User: Which surface of this bacterial cyclase does the nanobody cover?

Target: MVTLMVFHEVDDVAHWLASPKREELFGPLGIKVRAFRDPQGSNRVGVLVETPDMDTWHAALQTDQALAAMKHDGVRPDTILELTEG

Starting nanobody: QVQLVESGGGLVQAGDSLRLSCAASGRTSSLHAMAWFRQAPGKEREFVAAIHLQILMTYYADSVRGRFTISKDNAKNTVNLRMNSLKSEDTAIYYCAARRPLGSRGFYDEENYDYWGQGTQVTVSS

Predicted starting complex, target first:
């Protein structure tokens, strides 16, 4: 298992937080996610990711299901930043 | 500093394919995305395609969607643009651009890119 942190912006934080799409996409792949938000109320969010390996994680993000989920959840993909465990 | 060098341009006929490459050197670990822009004679420079360097998501202008493919070669600091089904309207100088992680601004605006290559000419004859 590999751990990484992902930061990005969303159009609407409450909508993104409530969405079932992350679990529907990642759960079947053995990927666990925990969502975080900005305590100052900006559109910035974070995700703590546990994945079998980085190739599994990046392959999941390049699927049609992931693209649809990002659109549905208002993810701004140009803002995505990944950090791996140090 | 980051340096970008484009290659692969040339003269081709309509319907042909061509591959452009952009080699990045210097402090490339700070780069977030790379893109291709183009400028036809007498026109403003326009967005062609971009790739997010970590997650490898790709973005295309409507005029090239389905014909052009942007990709990253992980073994080399190189981003490629495969151009299929070329048209005379694709004739332009093609510029590689790169950006560092910044606040949300999108991929389409040239102002969001910090580093630029000198360009490579693509000419598509009828």
């Amino acid at each position: 298992m590999v751990t990484l942190m992902v930061f990005h912006e969303v159009d609407d934080v409450a909508h993104w937080l409530a969405s079932p799409k992350r679990e529907e996409l990642f759960g079947p792949l053995g990927i666990k996610v925990r969502a975080f938000r900005d305590p100052q109320g900006s559109n910035r969010v974070g995700v703590l990711v546990e994945t079998p390996d980085m190739d599994t994680w990046h392959a999941a993000l390049q699927t049609d299901q992931a693209l649809a989920a990002m659109k549905h959840d208002g993810v701004r993909p140009d803002t995505i930043l990944e950090l791996t465990e140090g | 500093q980051v340096q970008l060098v484009e290659s692969g341009g040339g003269l081709v006929q309509a319907g042909d394919s061509l591959r452009l490459s952009c080699a990045a050197s210097g402090r490339t670990s700070s780069l977030h995305a790379m893109a291709w822009f183009r400028q036809a004679p007498g026109k403003e420079r326009e967005f062609v395609a971009a790739i997010h360097l970590q997650i490898l998501m790709t973005y295309y202008a409507d005029s090239v969607r389905g014909r052009f493919t942007i990709s990253k070669d992980n073994a080399k600091n190189t981003v490629n643009l495969r151009m299929n089904s070329l048209k005379s309207e694709d004739t332009a100088i093609y510029y590689c651009a790169a950006r560092r992680p910044l606040g949300s601004r999108g991929f389409y605006d040239e102002e969001n890119y910090d580093y630029w290559g000198q360009g490579t000419q693509v000419t598509v004859s009828s």

Model: It covers helical target residues, including H58, L61, M70, P77 and D78, and the strand from I80 to E82. Numbering is sequential along each chain, without an antibody scheme. Every structure and binding effect here is computed rather than measured.

User: The first mutant has L56→G and Y59→F. L56 grazes target Q62, and Y59 rests on target P77. What happens?

Model: It is expected to be a weaker binder, so the starting design stays. No reliable pose emerges to explain why.

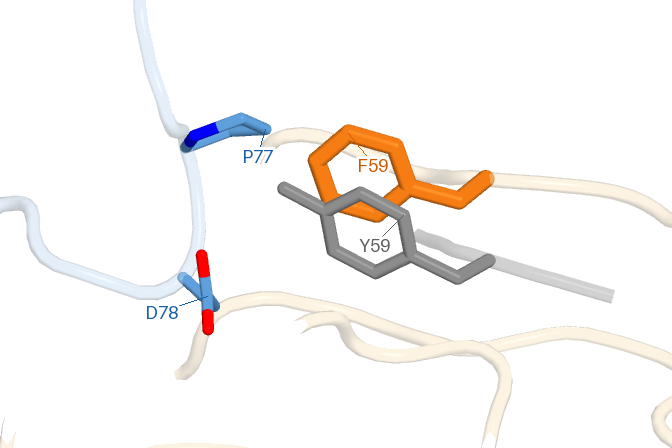
Y59→F near target P77 and D78, with the old side chain gray, the new orange and target residues blue. Each close-up shows one of several predicted models, with close polar atoms joined by dashes; the discussion ignores those that don't recur across predictions.

User: What about M57→V and F107→H? The originals lie against target M70 and D78, respectively.

Model: A weaker binder is predicted, with uncertain placement. Smaller side chains may cover these patches less well.

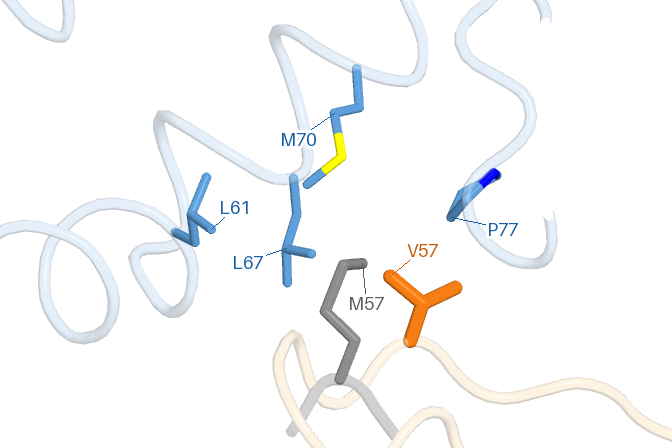
M57→V near target L61, L67, M70 and P77.

User: And P101→G, where proline brushes target L81?

Model: This is expected to be a stronger binder and becomes the best design so far. G101 makes no lasting contact, but binder L102 now meets target L81, binder M57 reaches target L61, and binder G103 forms a backbone-to-backbone hydrogen bond with target D78. Binder H32 loses its bond to that residue. Glycine's flexibility probably lets CDR3 settle closer.

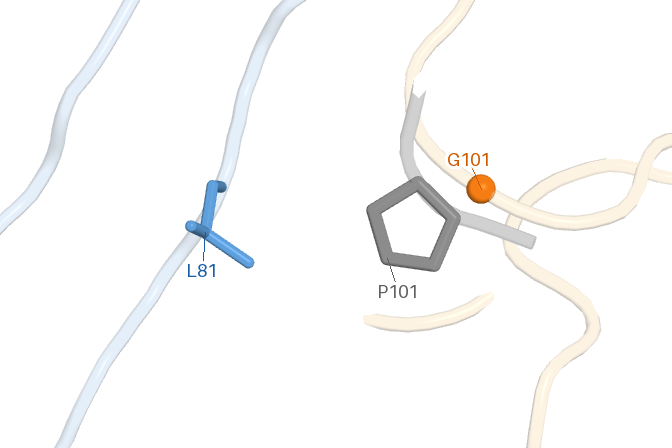
P101→G beside target L81.

User: Building on that, H32→F, H52→V and I55→L? H32 skims target I80 and L81, H52 lies against target I80 and bonds to its backbone, and I55 contacts target L61, Q62, I80 and E82.

Model: The prediction is a much weaker binder with no dependable pose. Valine cannot supply histidine's side-chain hydrogen bond, which may contribute.

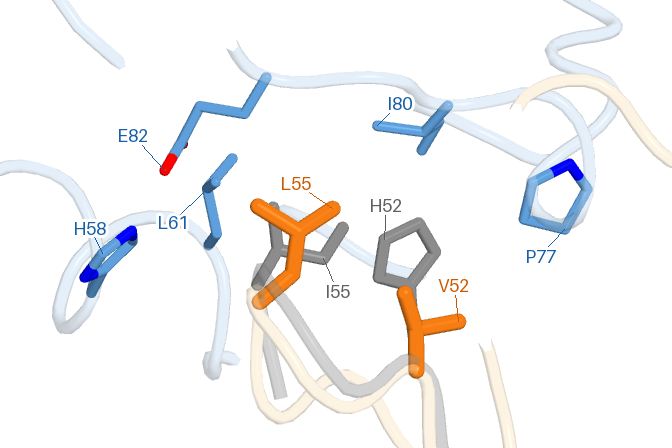
I55→L and H52→V, overlaid on the earlier pose, near target L61, I80 and E82.

User: How about L56→I and L102→R? L56 grazes target Q62, while L102 leans on target L81.

Model: Expect a much weaker binder. Its placement is unresolved, though a charged arginine plausibly suits that nonpolar contact poorly.

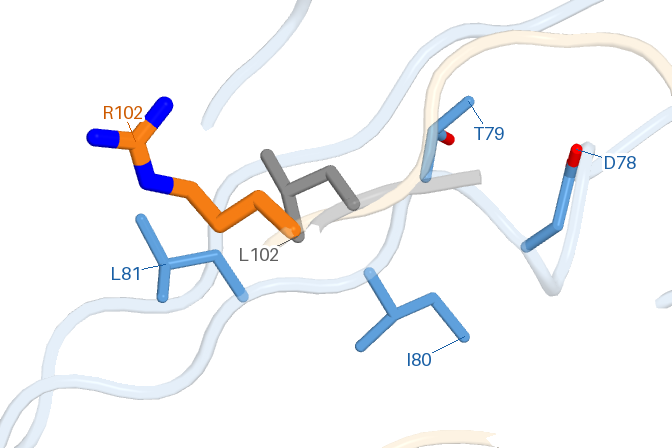
L102→R near target T79 and L81.

User: What does H52→N do alone, given histidine's packing and hydrogen bond at target I80?

Model: It is expected to make a much weaker binder, with no trustworthy pose. Asparagine can also hydrogen-bond, so the ring's reach and shape probably matter.

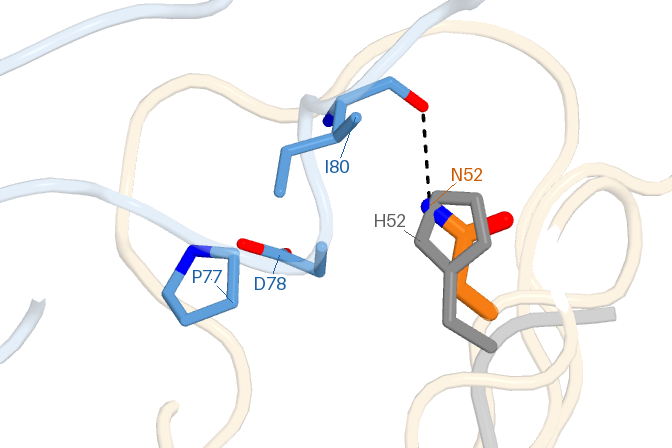
H52→N near target P77, D78 and I80.

User: Next, Y59→F, R99→L and N112→T? Y59 rests on target L67 and P77, R99 has no regular partner, and N112 brushes target D78.

Model: A much stronger binder is expected, and all three replacements carry forward. F59 keeps both contacts, L99 and T112 graze target D78, and binder L102 gains target T79. Shedding a hydroxyl may suit the nonpolar patch, but no replacement can be credited alone.

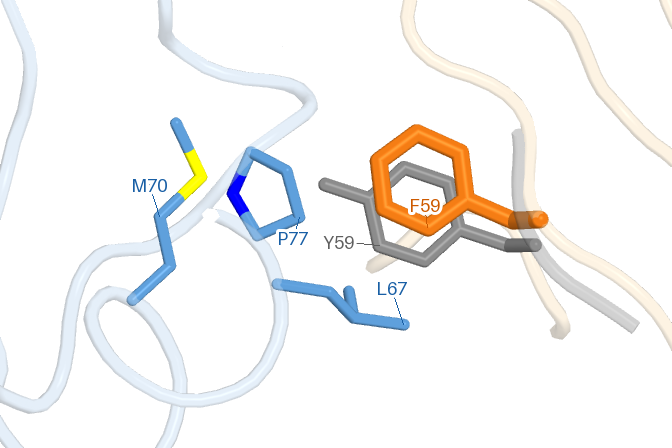
Y59→F near target L67, M70 and P77.

User: Then L56→S, G103→L, R105→T and T112→P? L56 presses on target Q62. The backbones of G103 and R105 bond to target D78, which T112 skims.

Model: This mutant is predicted to be a much weaker binder. Both bonds disappear, as does one from binder S104, and binder F59 and F107 lose some packing. L103 only brushes target R44. Replacing glycine or adding proline may distort CDR3.

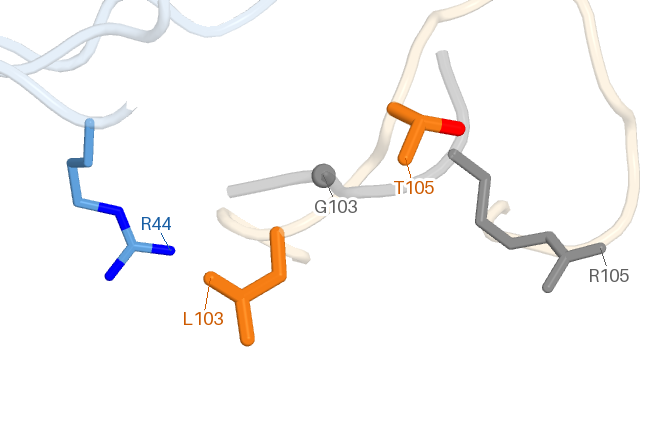
G103→L and R105→T near target R44, with the old binder overlaid on the new pose.

User: What of H32→F, F59→Y, F107→Y and T112→D? H32 skims target I80 and L81, F59 covers target L67 and P77, F107 covers target P77 and D78, and T112 grazes target D78.

Model: Together they are expected to give a much weaker binder, without a settled pose. Added hydroxyls may disturb packing, and aspartate could repel target D78.

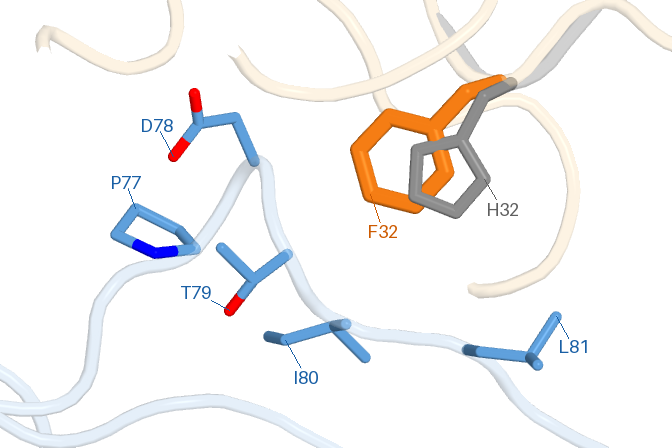
H32→F, overlaid on the earlier pose, near target D78, I80 and L81.

User: And H32→M, L56→G and E111→S? H32 skims the target strand, L56 meets target Q62, and E111 has no stable contact.

Model: The computed result is a much weaker binder whose position is uncertain. Losing the side chain at binder position 56 is one possible cause.

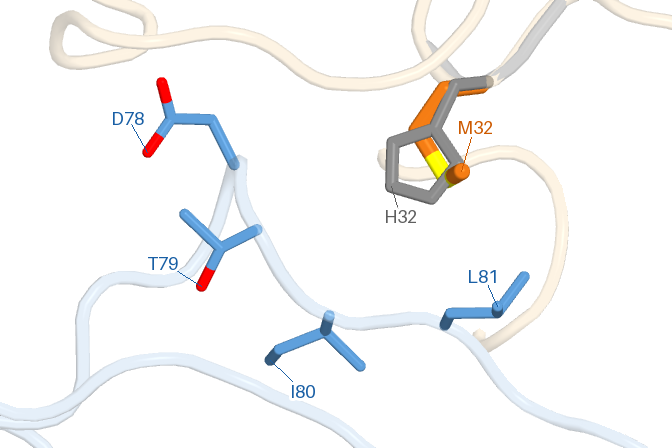
H32→M, overlaid on the earlier pose, near target I80 and L81.

User: Consider H32→F, M57→K, L102→F and F107→Y. H32 and F107 sit as before, M57 contacts target A66, L67 and M70, and L102 contacts target T79 and L81.

Model: That is also expected to be a much weaker binder. No reliable pose is available, but lysine's charge seems ill suited to methionine's greasy patch.

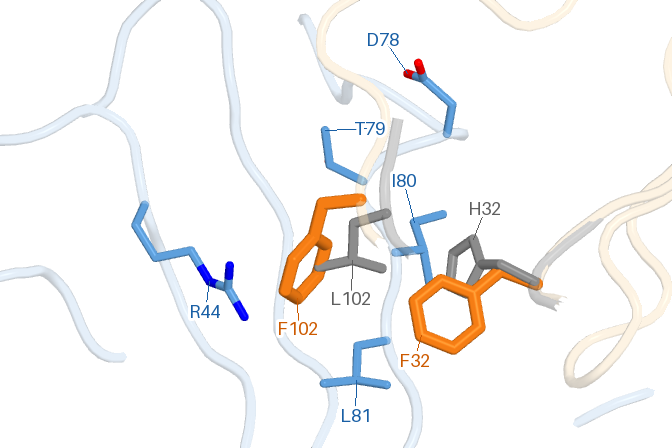
L102→F and H32→F, overlaid on the earlier pose, near target T79, I80 and L81.

User: What about H32→M, Y108→E, E111→S and Y113→F? Only H32 regularly touches the target, lightly, at I80 and L81.

Model: A stronger binder is predicted, making this the best design so far. M32 now nestles against target L81, while the other three make no lasting contact. That hydrophobic pairing may help, though its effect is not isolated.

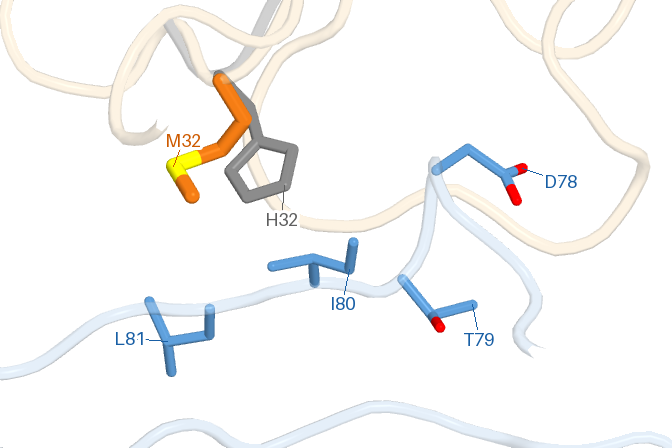
H32→M near target I80 and L81.

User: From there, M32→H, H52→N, L102→V and T112→N? In order, the originals touch target L81, I80, T79 and, faintly, D78.

Model: The mutant is expected to be a much weaker binder. H32 and N112 gain hydrogen bonds and V102 keeps its contact, but N52 loses the bond to target I80, and binder I55 also leaves that residue. This fits the result for H52→N alone.

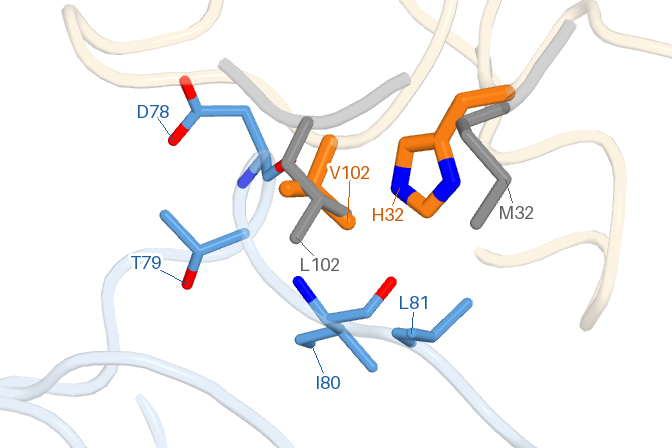
L102→V and M32→H near target D78, T79, I80 and L81.

User: How do Q54→N, F107→W and S111→E fare? Q54 lies against target E82 and bonds to its backbone, F107 covers target P77 and D78, and S111 has no regular partner.

Model: They yield a much weaker binder in the predictions. W107 keeps both contacts and E111 stays free, but N54 merely brushes target H58. Asparagine, one carbon shorter, probably cannot reach the strand.

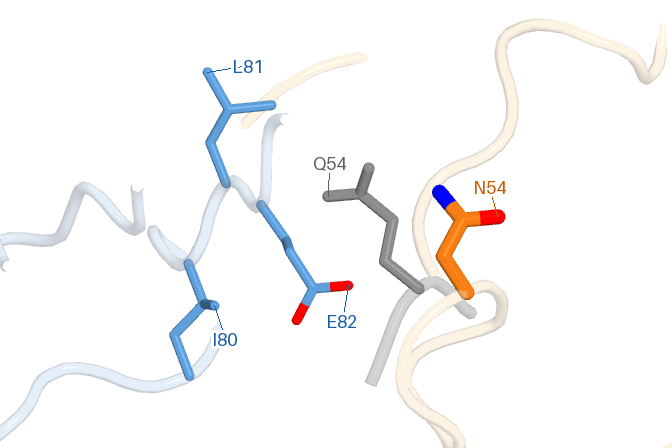
Q54→N near target I80, L81 and E82.

User: And M32→F with L102→I, where the originals rest on target L81 and T79, respectively?

Model: A weaker binder is expected. Both contacts persist and I102 adds target L81, so the contacts do not explain the decline.

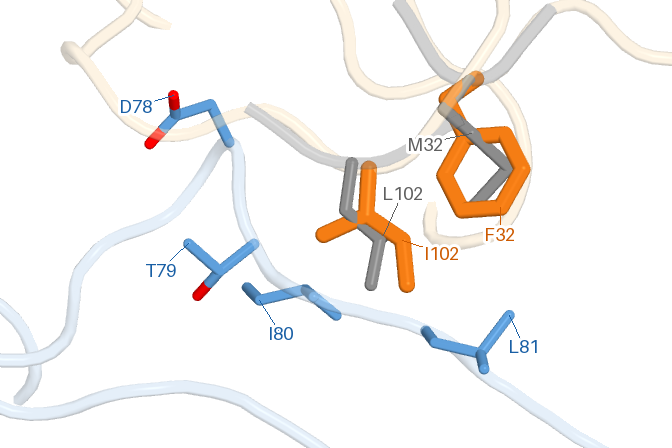
L102→I and M32→F near target T79 and L81.

User: What about M32→H, F59→Y, G106→K and F113→Y? M32 meets target L81, F59 covers target L67 and P77, G106's backbone bonds to target D78, and F113 has no stable contact.

Model: This is modelled as a much weaker binder, with no clear placement. Lysine may disfavor a turn that glycine allows, though the other replacements could contribute.

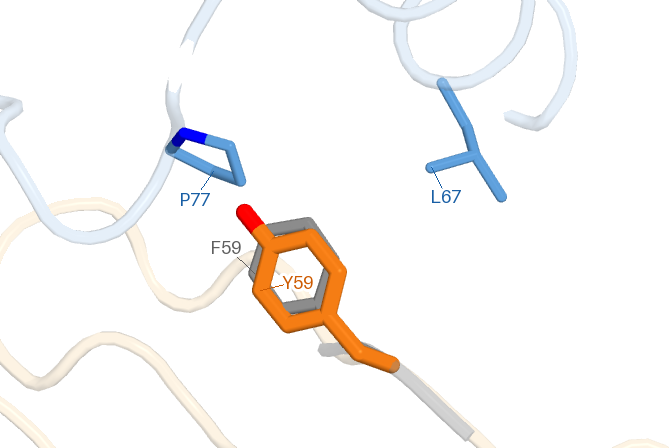
F59→Y near target L67 and P77.

User: And I55→T with L56→Y? I55 lies against target L61, I80 and E82, and L56 against target Q62.

Model: The pair is expected to give a stronger binder and is kept. T55 retains target L61 and E82, and Y56 settles on target H58, although binder M57 loses target A66 and L67. Contact between the two rings may outweigh the losses, but neither replacement appears alone.

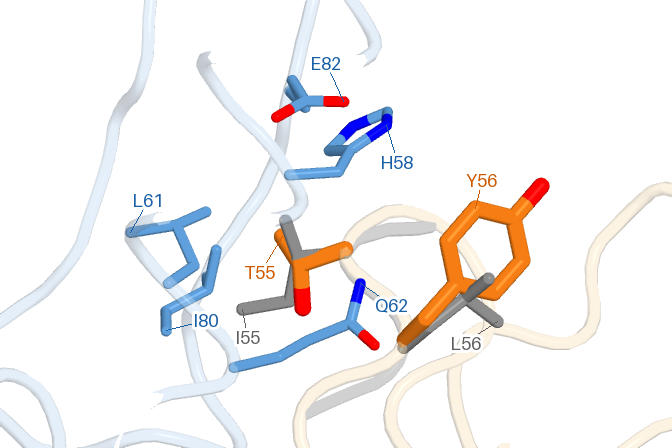
I55→T and L56→Y near target H58, L61, Q62, I80 and E82.

User: Which design is best overall?

Model: That last mutant, which is expected to be a much stronger binder than the start and has a confidently modelled interface.

Final nanobody: QVQLVESGGGLVQAGDSLRLSCAASGRTSSLMAMAWFRQAPGKEREFVAAIHLQTYMTFYADSVRGRFTISKDNAKNTVNLRMNSLKSEDTAIYYCAALRGLGSRGFEDESTFDYWGQGTQVTVSS

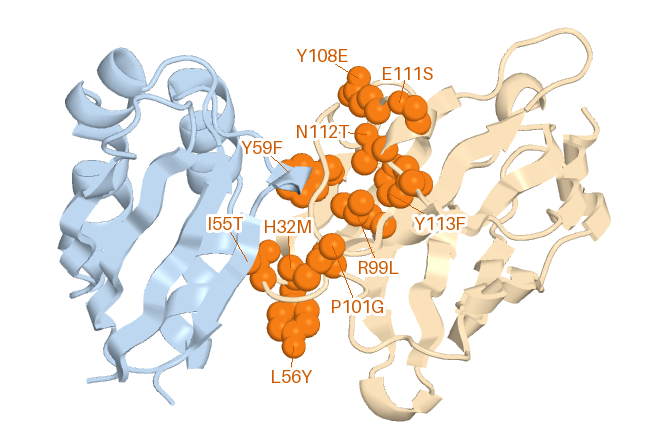
The final complex, with the target pale blue, the binder pale orange and side chains that differ from the start as orange spheres.

User: So what does this target want from a binder?

Model: The predictions favor polar side chains that reach the strand's backbone: binder H52 at target I80, and binder Q54 at target E82. They also favor a flexible glycine at binder position 101, with the backbone of binder residues 103 to 106 hydrogen-bonding to target D78.

Around those bonds, they favor mostly nonpolar or aromatic packing. Binder M32 and L102 cover target L81 and T79, binder T55 and M57 share target L61, binder F59 and F107 share target P77, and binder Y56 meets target H58.

The clearest thing to avoid in the binder is H52→N. Evidence from combined replacements also argues against shortening Q54, shrinking residue 56, placing charge at 57 or 102, adding hydroxyls at 59 or 107, and putting bulky residues in place of G103 or G106.